Interviewer: How does an antibody grip a site where greasy side chains lie among charged groups and exposed backbone? That is the problem posed by the TRAM domain of mouse CDK5RAP1, a mitochondrial tRNA methylthiotransferase.

The target: KTSVGCSQLVLVEGFSKRSTTDLCGRNDANLKVIFPDAEVEDITNPGLKVRAQPGDYVLVKITSASSQTLKGHILC

The starting antibody Fv: VH: QVQLQQWGAGLLKPSETLSLTCAVYGGSLSNALHSWIRQPPGKGLEWIGEIDHEGYTSYNPSLKSRVTMSVDTSKNQFSLKVSSVTAADTAVYFCARFNYISIALYVWGKGTTVTVSS VL: QSVLTQPPSASGTPGQRVSISCSGSSSKIGMDHVWWYQQLPGTAPKLLIFGKGRRPSGVPDRFSGSKSGTSASLAISGLRSEDEADYYCAAIDLSLNIGVFGTGTKVTVL

Modelled complex:
């Protein structure tokens, strides 16, 4: 409800059912969070990139909210 | 490898505005969040805020009223301003790059020493 | 504000194991995910430990992170003189959704 503009720790579950370019996960209040599937630097293998995988925790900045779903940005 | 280079004026009088800039090399602003952190002499680290490439920010609540961050995507740079400085703002200021998957500040600038005269 | 508390100092002789604790001042700090940074004298901090005890490229495996209940720990095994530095834990204040740094621990190699 007041999570817009806040960063949320999200447990990644997989791709969103609504978009093949978005991932879906849950925050600590078990709310659904939708965020872009983006590549970032792999800090354990310099020069390589990684994507978030199911079971990862990621930090997502929330940009919009509905009663059951938060939507966020991770890089954009 | 991604590197950060930072610069700005290091000596200020009370009430002036601190202005620092950080340039990103070997990576893009659009691939990460970027942050400013400060460290007063002999003290610990204090997170100031973060910004994404679209200009969305989050700030430390204790500093929010005086802090403004901005980006210049054409130069691949981000900046910090702290208004109405006092001696309490004397610190080394670091820029840093945040990786949302590792949830870590994995690249840091070398620091800029800022002294506010009393 | 939430505080991550660390001992102000720790010491050991070369070859020993040194451990540094990190505990949150409230239940609002997410201690499931604790990061560690090393700051050598006169330099910027450097990431040592992220995620669930992972190390970035270039960080030796004698640095390890662990957690137990509401606290986290950094261990330095095989202590070397170059490990003399300040060490900071970091975590997320879940109520404010911002990062916080620990109070810092100065490690001295005797």
């Amino acid at each position: 409800k007041t999570s817009v503009g806040c960063s949320q720790l999200v447990l990644v579950e997989g791709f969103s059912k609504r978009s093949t370019t978005d991932l879906c996960g849950r925050n600590d209040a078990n709310l659904k969070v939708i965020f872009p599937d983006a590549e970032v630097e792999d800090i354990t293998n310099p020069g390589l990139k990684v994507r978030a995988q199911p079971g990862d925790y990621v930090l997502v900045k929330i940009t919009s909210a509905s009663s059951q779903t938060l939507k966020g940005h991770i890089l954009c | 490898q991604v590197q950060l280079q930072q610069w700005g004026a290091g000596l200020l009088k009370p009430s002036e505005t601190l202005s620092l800039t950080c340039a990103v090399y070997g990576g893009s602003l659009s691939n990460a969040l970027h942050s400013w952190i400060r460290q007063p002499p002999g003290k610990g680290l204090e997170w100031i805020g973060e910004i994404d490439h679209e200009g969305y920010t989050s700030y430390n609540p204790s500093l929010k009223s005086r802090v403004t961050m901005s980006v210049d995507t054409s130069k691949n740079q981000f900046s910090l301003k702290v208004s109405s400085v006092t001696a309490a703002d004397t610190a080394v200021y670091f820029c840093a790059r945040f990786n949302y998957i590792s949830i870590a500040l994995y690249v840091w600038g070398k620091g800029t020493t800022v002294t506010v005269s009393s | 504000q939430s505080v991550l508390t660390q001992p102000p100092s720790a010491s050991g002789t070369p070859g020993q194991r040194v451990s540094i604790s990190c505990s949150g001042s409230s239940s609002k700090i997410g201690m499931d995910h604790v990061w560690w940074y090393q700051q050598l004298p006169g330099t910027a901090p450097k990431l040592l430990i992220f995620g669930k005890g992972r190390r970035p490229s270039g960080v030796p495996d004698r640095f390890s992170g662990s957690k137990s209940g509401t606290s986290a720990s950094l261990a330095i095994s095989g202590l070397r003189s170059e490990d003399e530095a300040d060490y900071y834990c970091a975590a997320i204040d879940l109520s404010l959704n911002i990062g916080v740094f620990g109070t810092g621990t100065k490690v001295t190699v005797l």

Designer: It has to cover nonpolar surface while finding partners for the polar atoms it buries. Every structure and outcome here is computed, not measured. Numbering runs sequentially along each chain; binder residues carry VH or VL, and unmarked residues are the target's.

Interviewer: What happens with leucine in place of VH Tyr106, which hydrogen-bonds to Glu41 and lies against it and Ile43?

Designer: It is predicted to bind worse. No reliable pose emerges, so I can only infer that leucine is a poor substitute for the phenol at this target loop.

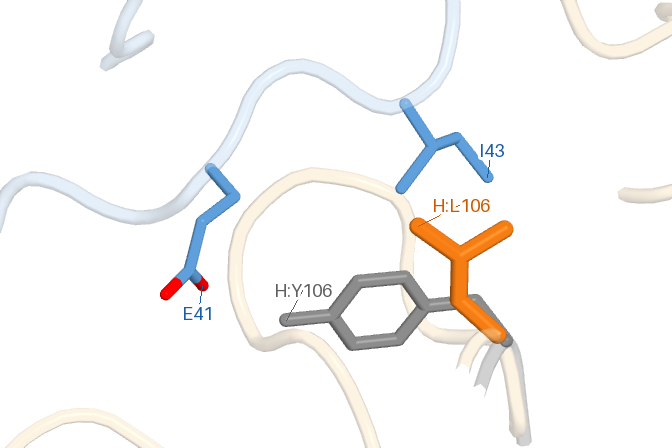
Leucine in place of VH Tyr106, overlaid on the earlier pose by Glu41 and Ile43, with the old side chain gray, the new orange and the target blue. Here and below, any dashes link polar atoms that lie close in one sampled model; the description keeps to bonds found in a majority of the models.

Interviewer: And glutamine in place of VH Tyr100? This CDR-H3 tyrosine touches Val40, Val58, Ile74 and Leu75, hydrogen-bonds to the Ala38 backbone, and pairs main chains with Leu59.

Designer: That comes out far ahead in the prediction and becomes the baseline, the design we build on. Glutamine keeps the main-chain pairing and hydrogen-bonds to the backbones of Leu59, His73 and Leu75. Its amide, both donor and acceptor, probably satisfies backbone groups that the ring cannot. VH Asp52 also gains a salt bridge to Lys61.

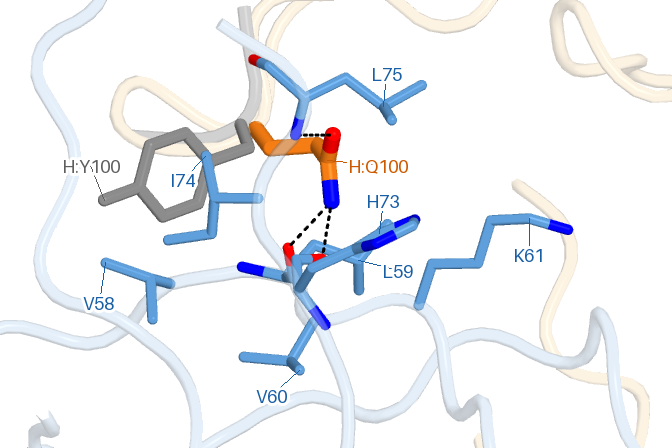
Glutamine in place of VH Tyr100, among Val58 to Lys61 and His73 to Leu75.

Interviewer: What about threonine in place of VL Lys52, which hydrogen-bonds from CDR-L2 to the Gly55 backbone?

Designer: The replacement is predicted to be neutral, so lysine stays. Threonine makes no lasting contact, suggesting that this bond contributes little.

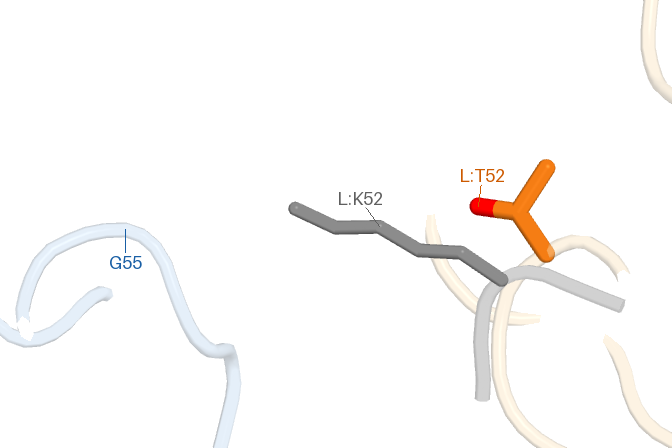
Threonine in place of VL Lys52, near Gly55.

Interviewer: In CDR-L3, take valine in place of VL Leu94, which rests on Leu9 and Asp28.

Designer: It outperforms in silico and joins the baseline. Valine touches the same residues, so the contacts don't explain the gain.

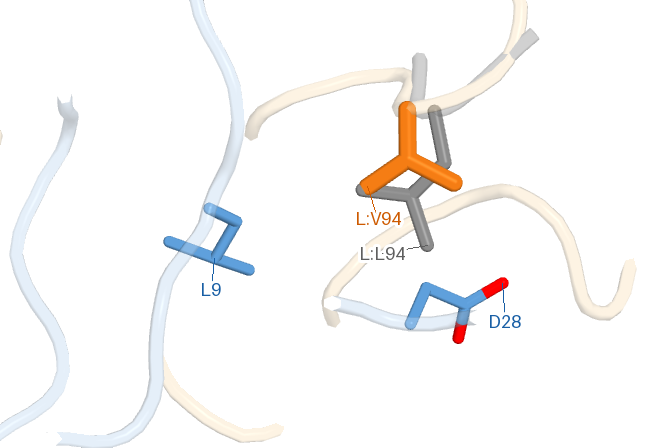
Valine in place of VL Leu94, beside Leu9 and Asp28.

Interviewer: Back in CDR-H3, how does phenylalanine in place of VH Ile103 fare? Isoleucine sits against Tyr57 and Val58.

Designer: It is predicted to bind far worse. The ring meets Leu9, Val58 and Leu59, while VL Ile92 moves its contact from Leu59 to Leu9. A rigid ring may crowd this patch of strands.

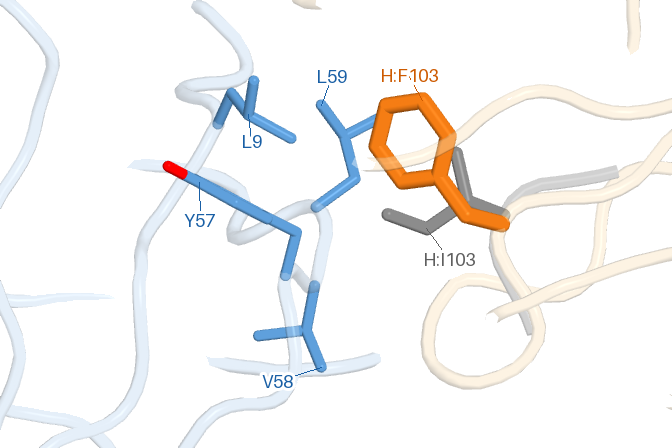
Phenylalanine in place of VH Ile103, with Leu9, Tyr57, Val58 and Leu59.

Interviewer: And histidine in place of VH Tyr106, the partner of Glu41 and Ile43?

Designer: That underperforms badly in silico and gives no dependable pose. Apparently a polar ring alone is not enough.

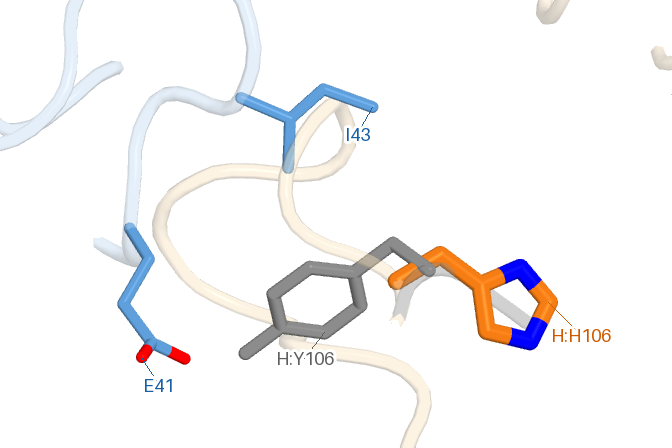
Histidine in place of VH Tyr106, overlaid on the baseline pose by Glu41 and Ile43.

Interviewer: The next step puts valine in place of VH Phe98, which covers Leu59 from CDR-H3.

Designer: The prediction puts it far behind. Valine only grazes Leu59, and the salt bridge from VH Arg97 to Glu41 disappears. Valine is probably too short to fill the space.

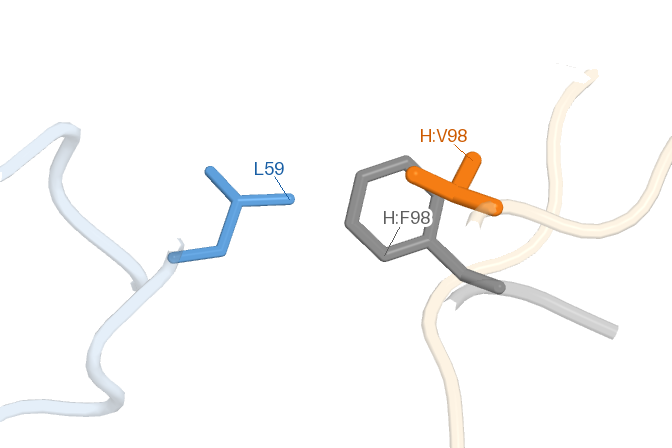
Valine in place of VH Phe98, near Leu59.

Interviewer: What about leucine in place of VH Gln100, with its bonds to the Leu59, His73 and Leu75 backbones?

Designer: It is predicted to be strongly deleterious. Leucine keeps the main-chain pairing and touches Leu59, Ile74 and Leu75, but its side chain cannot hydrogen-bond. Since the sizes are similar, the amide is likely what matters.

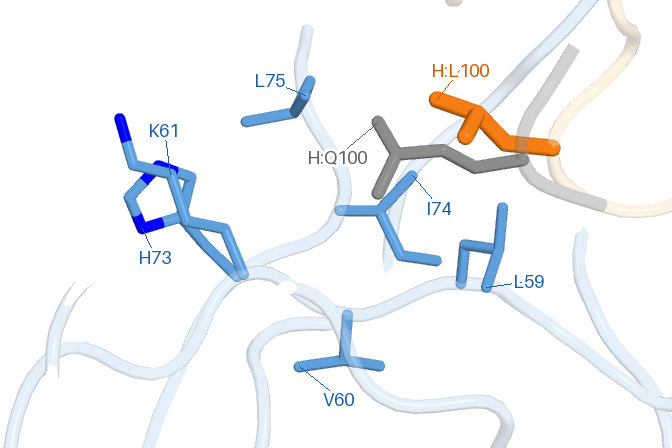
Leucine in place of VH Gln100, among Leu59 to Lys61 and His73 to Leu75.

Interviewer: Consider lysine in place of VH Arg97, which forms that salt bridge to Glu41 from the base of CDR-H3.

Designer: This variant is predicted to bind much worse. Lysine finds no steady partner, and VH Gln100 loses some of its hold on Leu59. Arginine's reach and forked tip may matter beyond its charge.

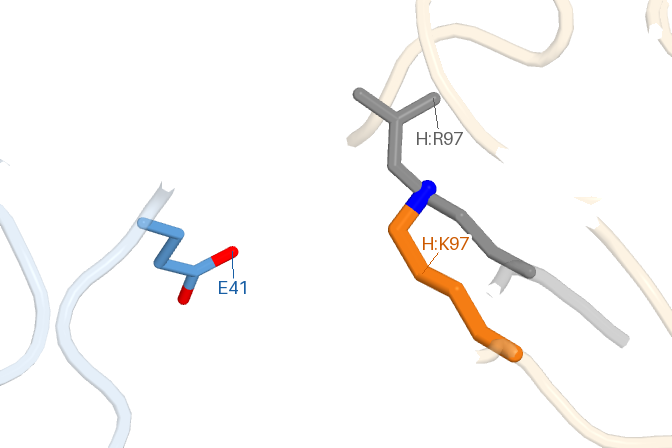
Lysine in place of VH Arg97, near Glu41.

Interviewer: Now phenylalanine in place of VH Tyr106, with glycine in place of VL Pro56 in CDR-L2. Both originals touch Ile43, and tyrosine also bonds to Glu41.

Designer: The pair comes out far behind in the prediction. Phenylalanine still touches Glu41 and Ile43 but lacks the hydrogen bond, glycine has no stable contact, and VL Ser57 loses its backbone bond to Ile43. Either replacement could be responsible.

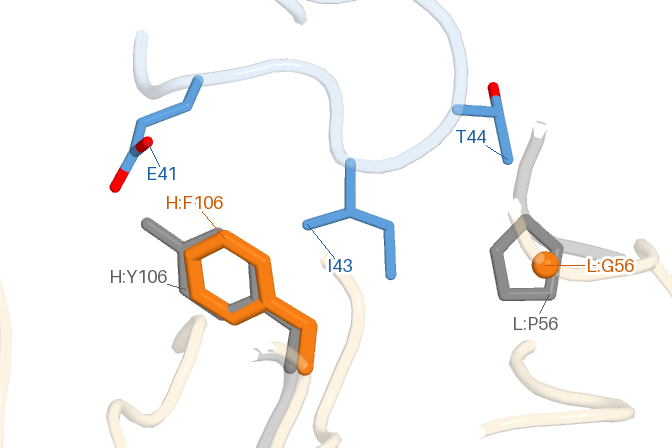
Phenylalanine in place of VH Tyr106 and glycine in place of VL Pro56, with Glu41, Ile43 and Thr44.

Interviewer: In CDR-H1, what about valine in place of VH Leu33, which leans on Leu75?

Designer: It underperforms in silico. Valine meets Leu59 instead, and VL Ile92 loses its contact there. The shorter side chain probably cannot reach Leu75.

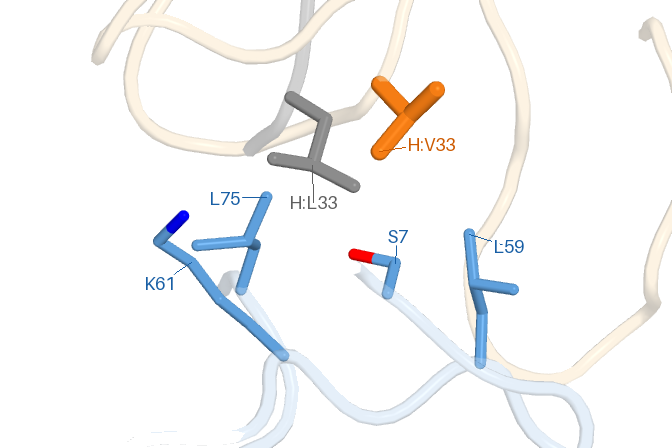
Valine in place of VH Leu33, with Ser7, Leu59, Lys61 and Leu75.

Interviewer: Suppose we put glutamate in place of VH Tyr106 and leucine in place of VL Pro56, where tyrosine meets Glu41 and both meet Ile43.

Designer: Together they are predicted to be highly deleterious, with no trustworthy pose. Repulsion from Glu41 is plausible, but the two effects cannot be separated.

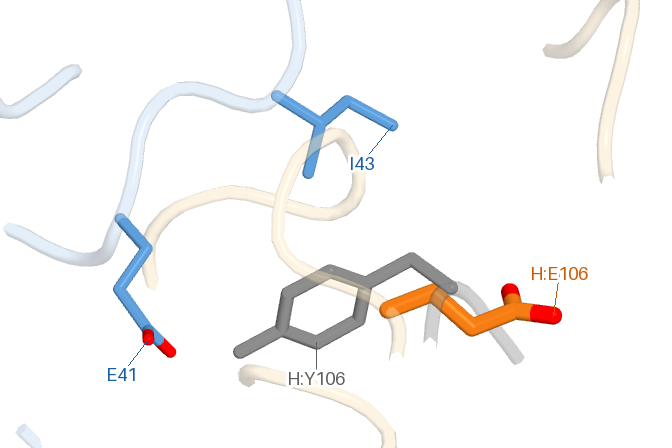
Glutamate in place of VH Tyr106, overlaid on the baseline pose by Glu41 and Ile43.

Interviewer: And phenylalanine in place of VH Tyr106 alone, at the same contact with Glu41 and Ile43?

Designer: It is predicted to bind far worse, and its pose is uncertain. Only the hydroxyl is missing, which suggests that this group matters, perhaps through its bond to Glu41.

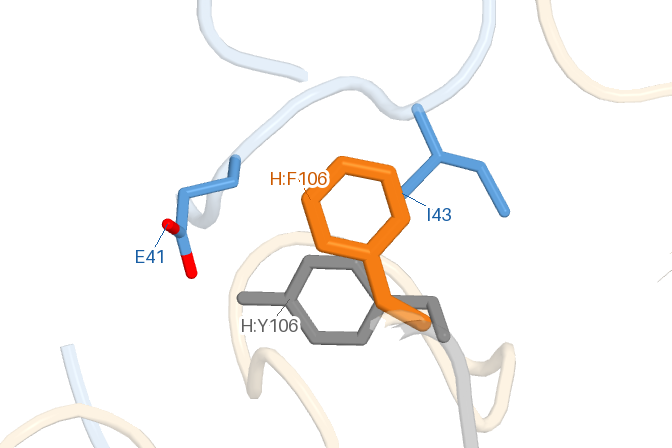
Phenylalanine in place of VH Tyr106, overlaid on the baseline pose by Glu41 and Ile43.

Interviewer: What does glycine in place of VH Leu33, the neighbor of Leu75, do?

Designer: It falls far behind in the prediction. Glycine scarcely reaches Leu75, and VH Asn31 leaves Cys76. Lost packing and a looser loop may both contribute.

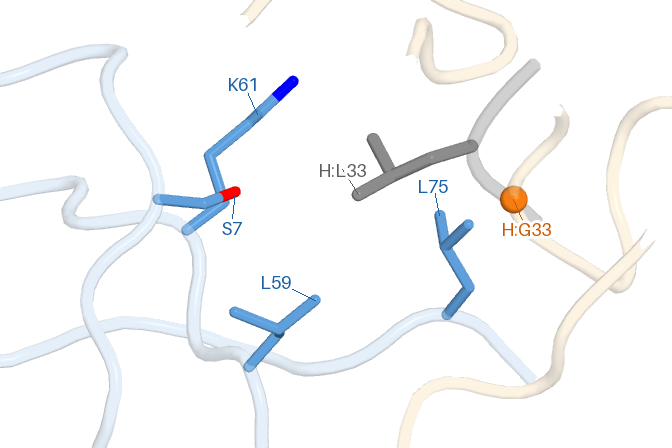
Glycine in place of VH Leu33, with Ser7, Leu59, Lys61 and Leu75.

Interviewer: And asparagine in place of VH Arg97, the salt-bridge partner of Glu41?

Designer: In silico it underperforms severely. Asparagine holds no consistent contact, the binder shifts, and VH Asn99 loses its bond to the Glu41 backbone. As the lysine step also suggests, arginine may help position CDR-H3.

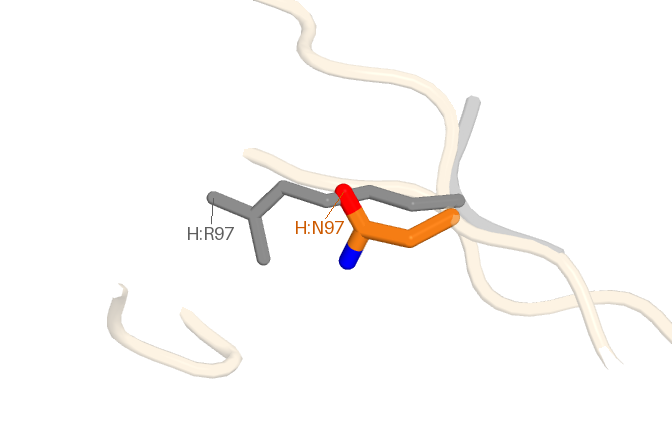
Asparagine in place of VH Arg97, with the old binder overlaid on the new pose.

Interviewer: Take isoleucine in place of VH Ser102, a CDR-H3 residue touching Ile43.

Designer: That is predicted to bind much worse. Isoleucine still meets Ile43, but VH Ile101 loses Ala52 and contacts with Glu41 thin out. Branched bulk near the backbone may displace its neighbors.

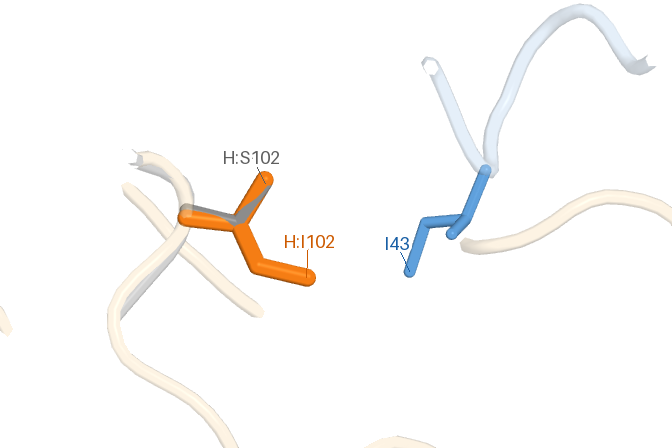
Isoleucine in place of VH Ser102, beside Ile43.

Interviewer: What about glutamine in place of VH Ser102 with methionine in place of VH Ile103? Serine touches Ile43, and isoleucine touches Tyr57 and Val58.

Designer: This step is predicted to be beneficial and becomes the baseline. Glutamine hydrogen-bonds to Asp42 and the Ile43 backbone and reaches Val50. Methionine meets Leu9, Val58 and Leu59, as phenylalanine does, but its flexibility may fit them better. Neither earns the credit alone, and the gain comes despite losing the VH Arg97 salt bridge and the bond from VH Gln100 to His73.

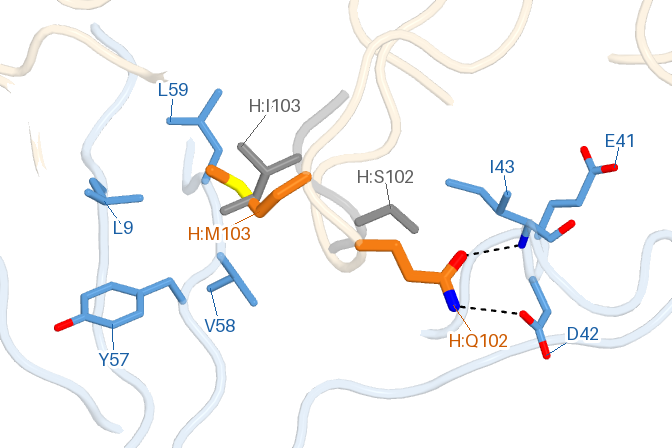
Glutamine in place of VH Ser102 and methionine in place of VH Ile103, with Leu9, Asp42, Ile43, Val58 and Leu59.

Interviewer: And aspartate in place of VH Leu33, with valine in place of VH His53 in CDR-H2? Leucine now lies against Lys61 and Leu75, while histidine just brushes Leu75.

Designer: They come out behind in the prediction. Aspartate forms a salt bridge with Lys61 but gives up Leu75, and valine has no regular contact. The charge pair may not repay the lost packing, though either replacement could account for the result.

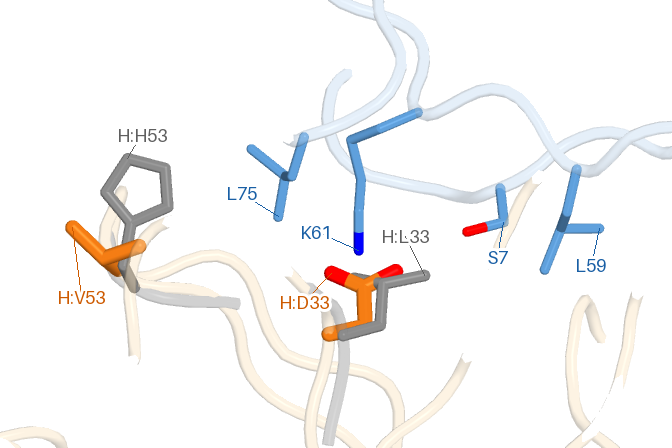
Aspartate in place of VH Leu33 and valine in place of VH His53, with Ser7, Leu59, Lys61 and Leu75.

Interviewer: Which variant ranks highest overall?

Designer: The one with VH Gln100, VH Gln102, VH Met103 and VL Val94. It is predicted to bind far better than the start, with a confidently modelled interface.

Its sequence: VH: QVQLQQWGAGLLKPSETLSLTCAVYGGSLSNALHSWIRQPPGKGLEWIGEIDHEGYTSYNPSLKSRVTMSVDTSKNQFSLKVSSVTAADTAVYFCARFNQIQMALYVWGKGTTVTVSS VL: QSVLTQPPSASGTPGQRVSISCSGSSSKIGMDHVWWYQQLPGTAPKLLIFGKGRRPSGVPDRFSGSKSGTSASLAISGLRSEDEADYYCAAIDVSLNIGVFGTGTKVTVL

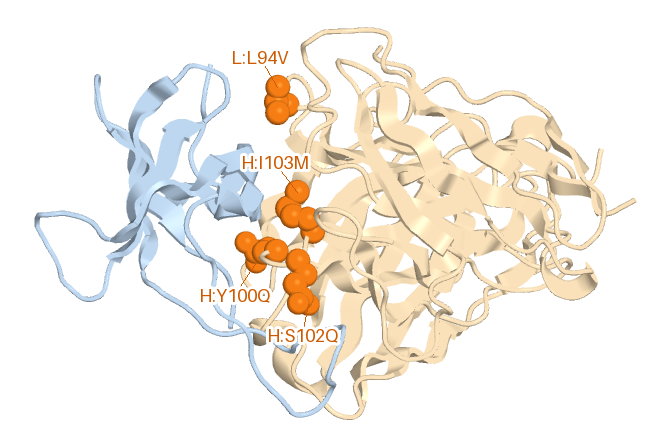
The whole complex, with the target pale blue, the binder pale orange and side chains that differ from the start as orange spheres.

Interviewer: So what does this target want from a binder?

Designer: The predictions favor a CDR-H3 that combines hydrogen bonds with fitted nonpolar packing. That means an amide at VH 100 for the target's backbone, a ring at VH 98 over Leu59, and glutamine at VH 102 paired with flexible methionine at VH 103. They favor keeping VH Leu33 against Leu75, and valine over leucine at VL 94. They also prefer VH Arg97 and VH Tyr106 to every alternative tried, although neither bonds to Glu41 in the top design.

They disfavor shrinking VH 33 or VH 98, leucine at VH 100, isoleucine at VH 102 and phenylalanine at VH 103. Even a conservative replacement, such as lysine for arginine or phenylalanine for tyrosine, can carry a large predicted cost here.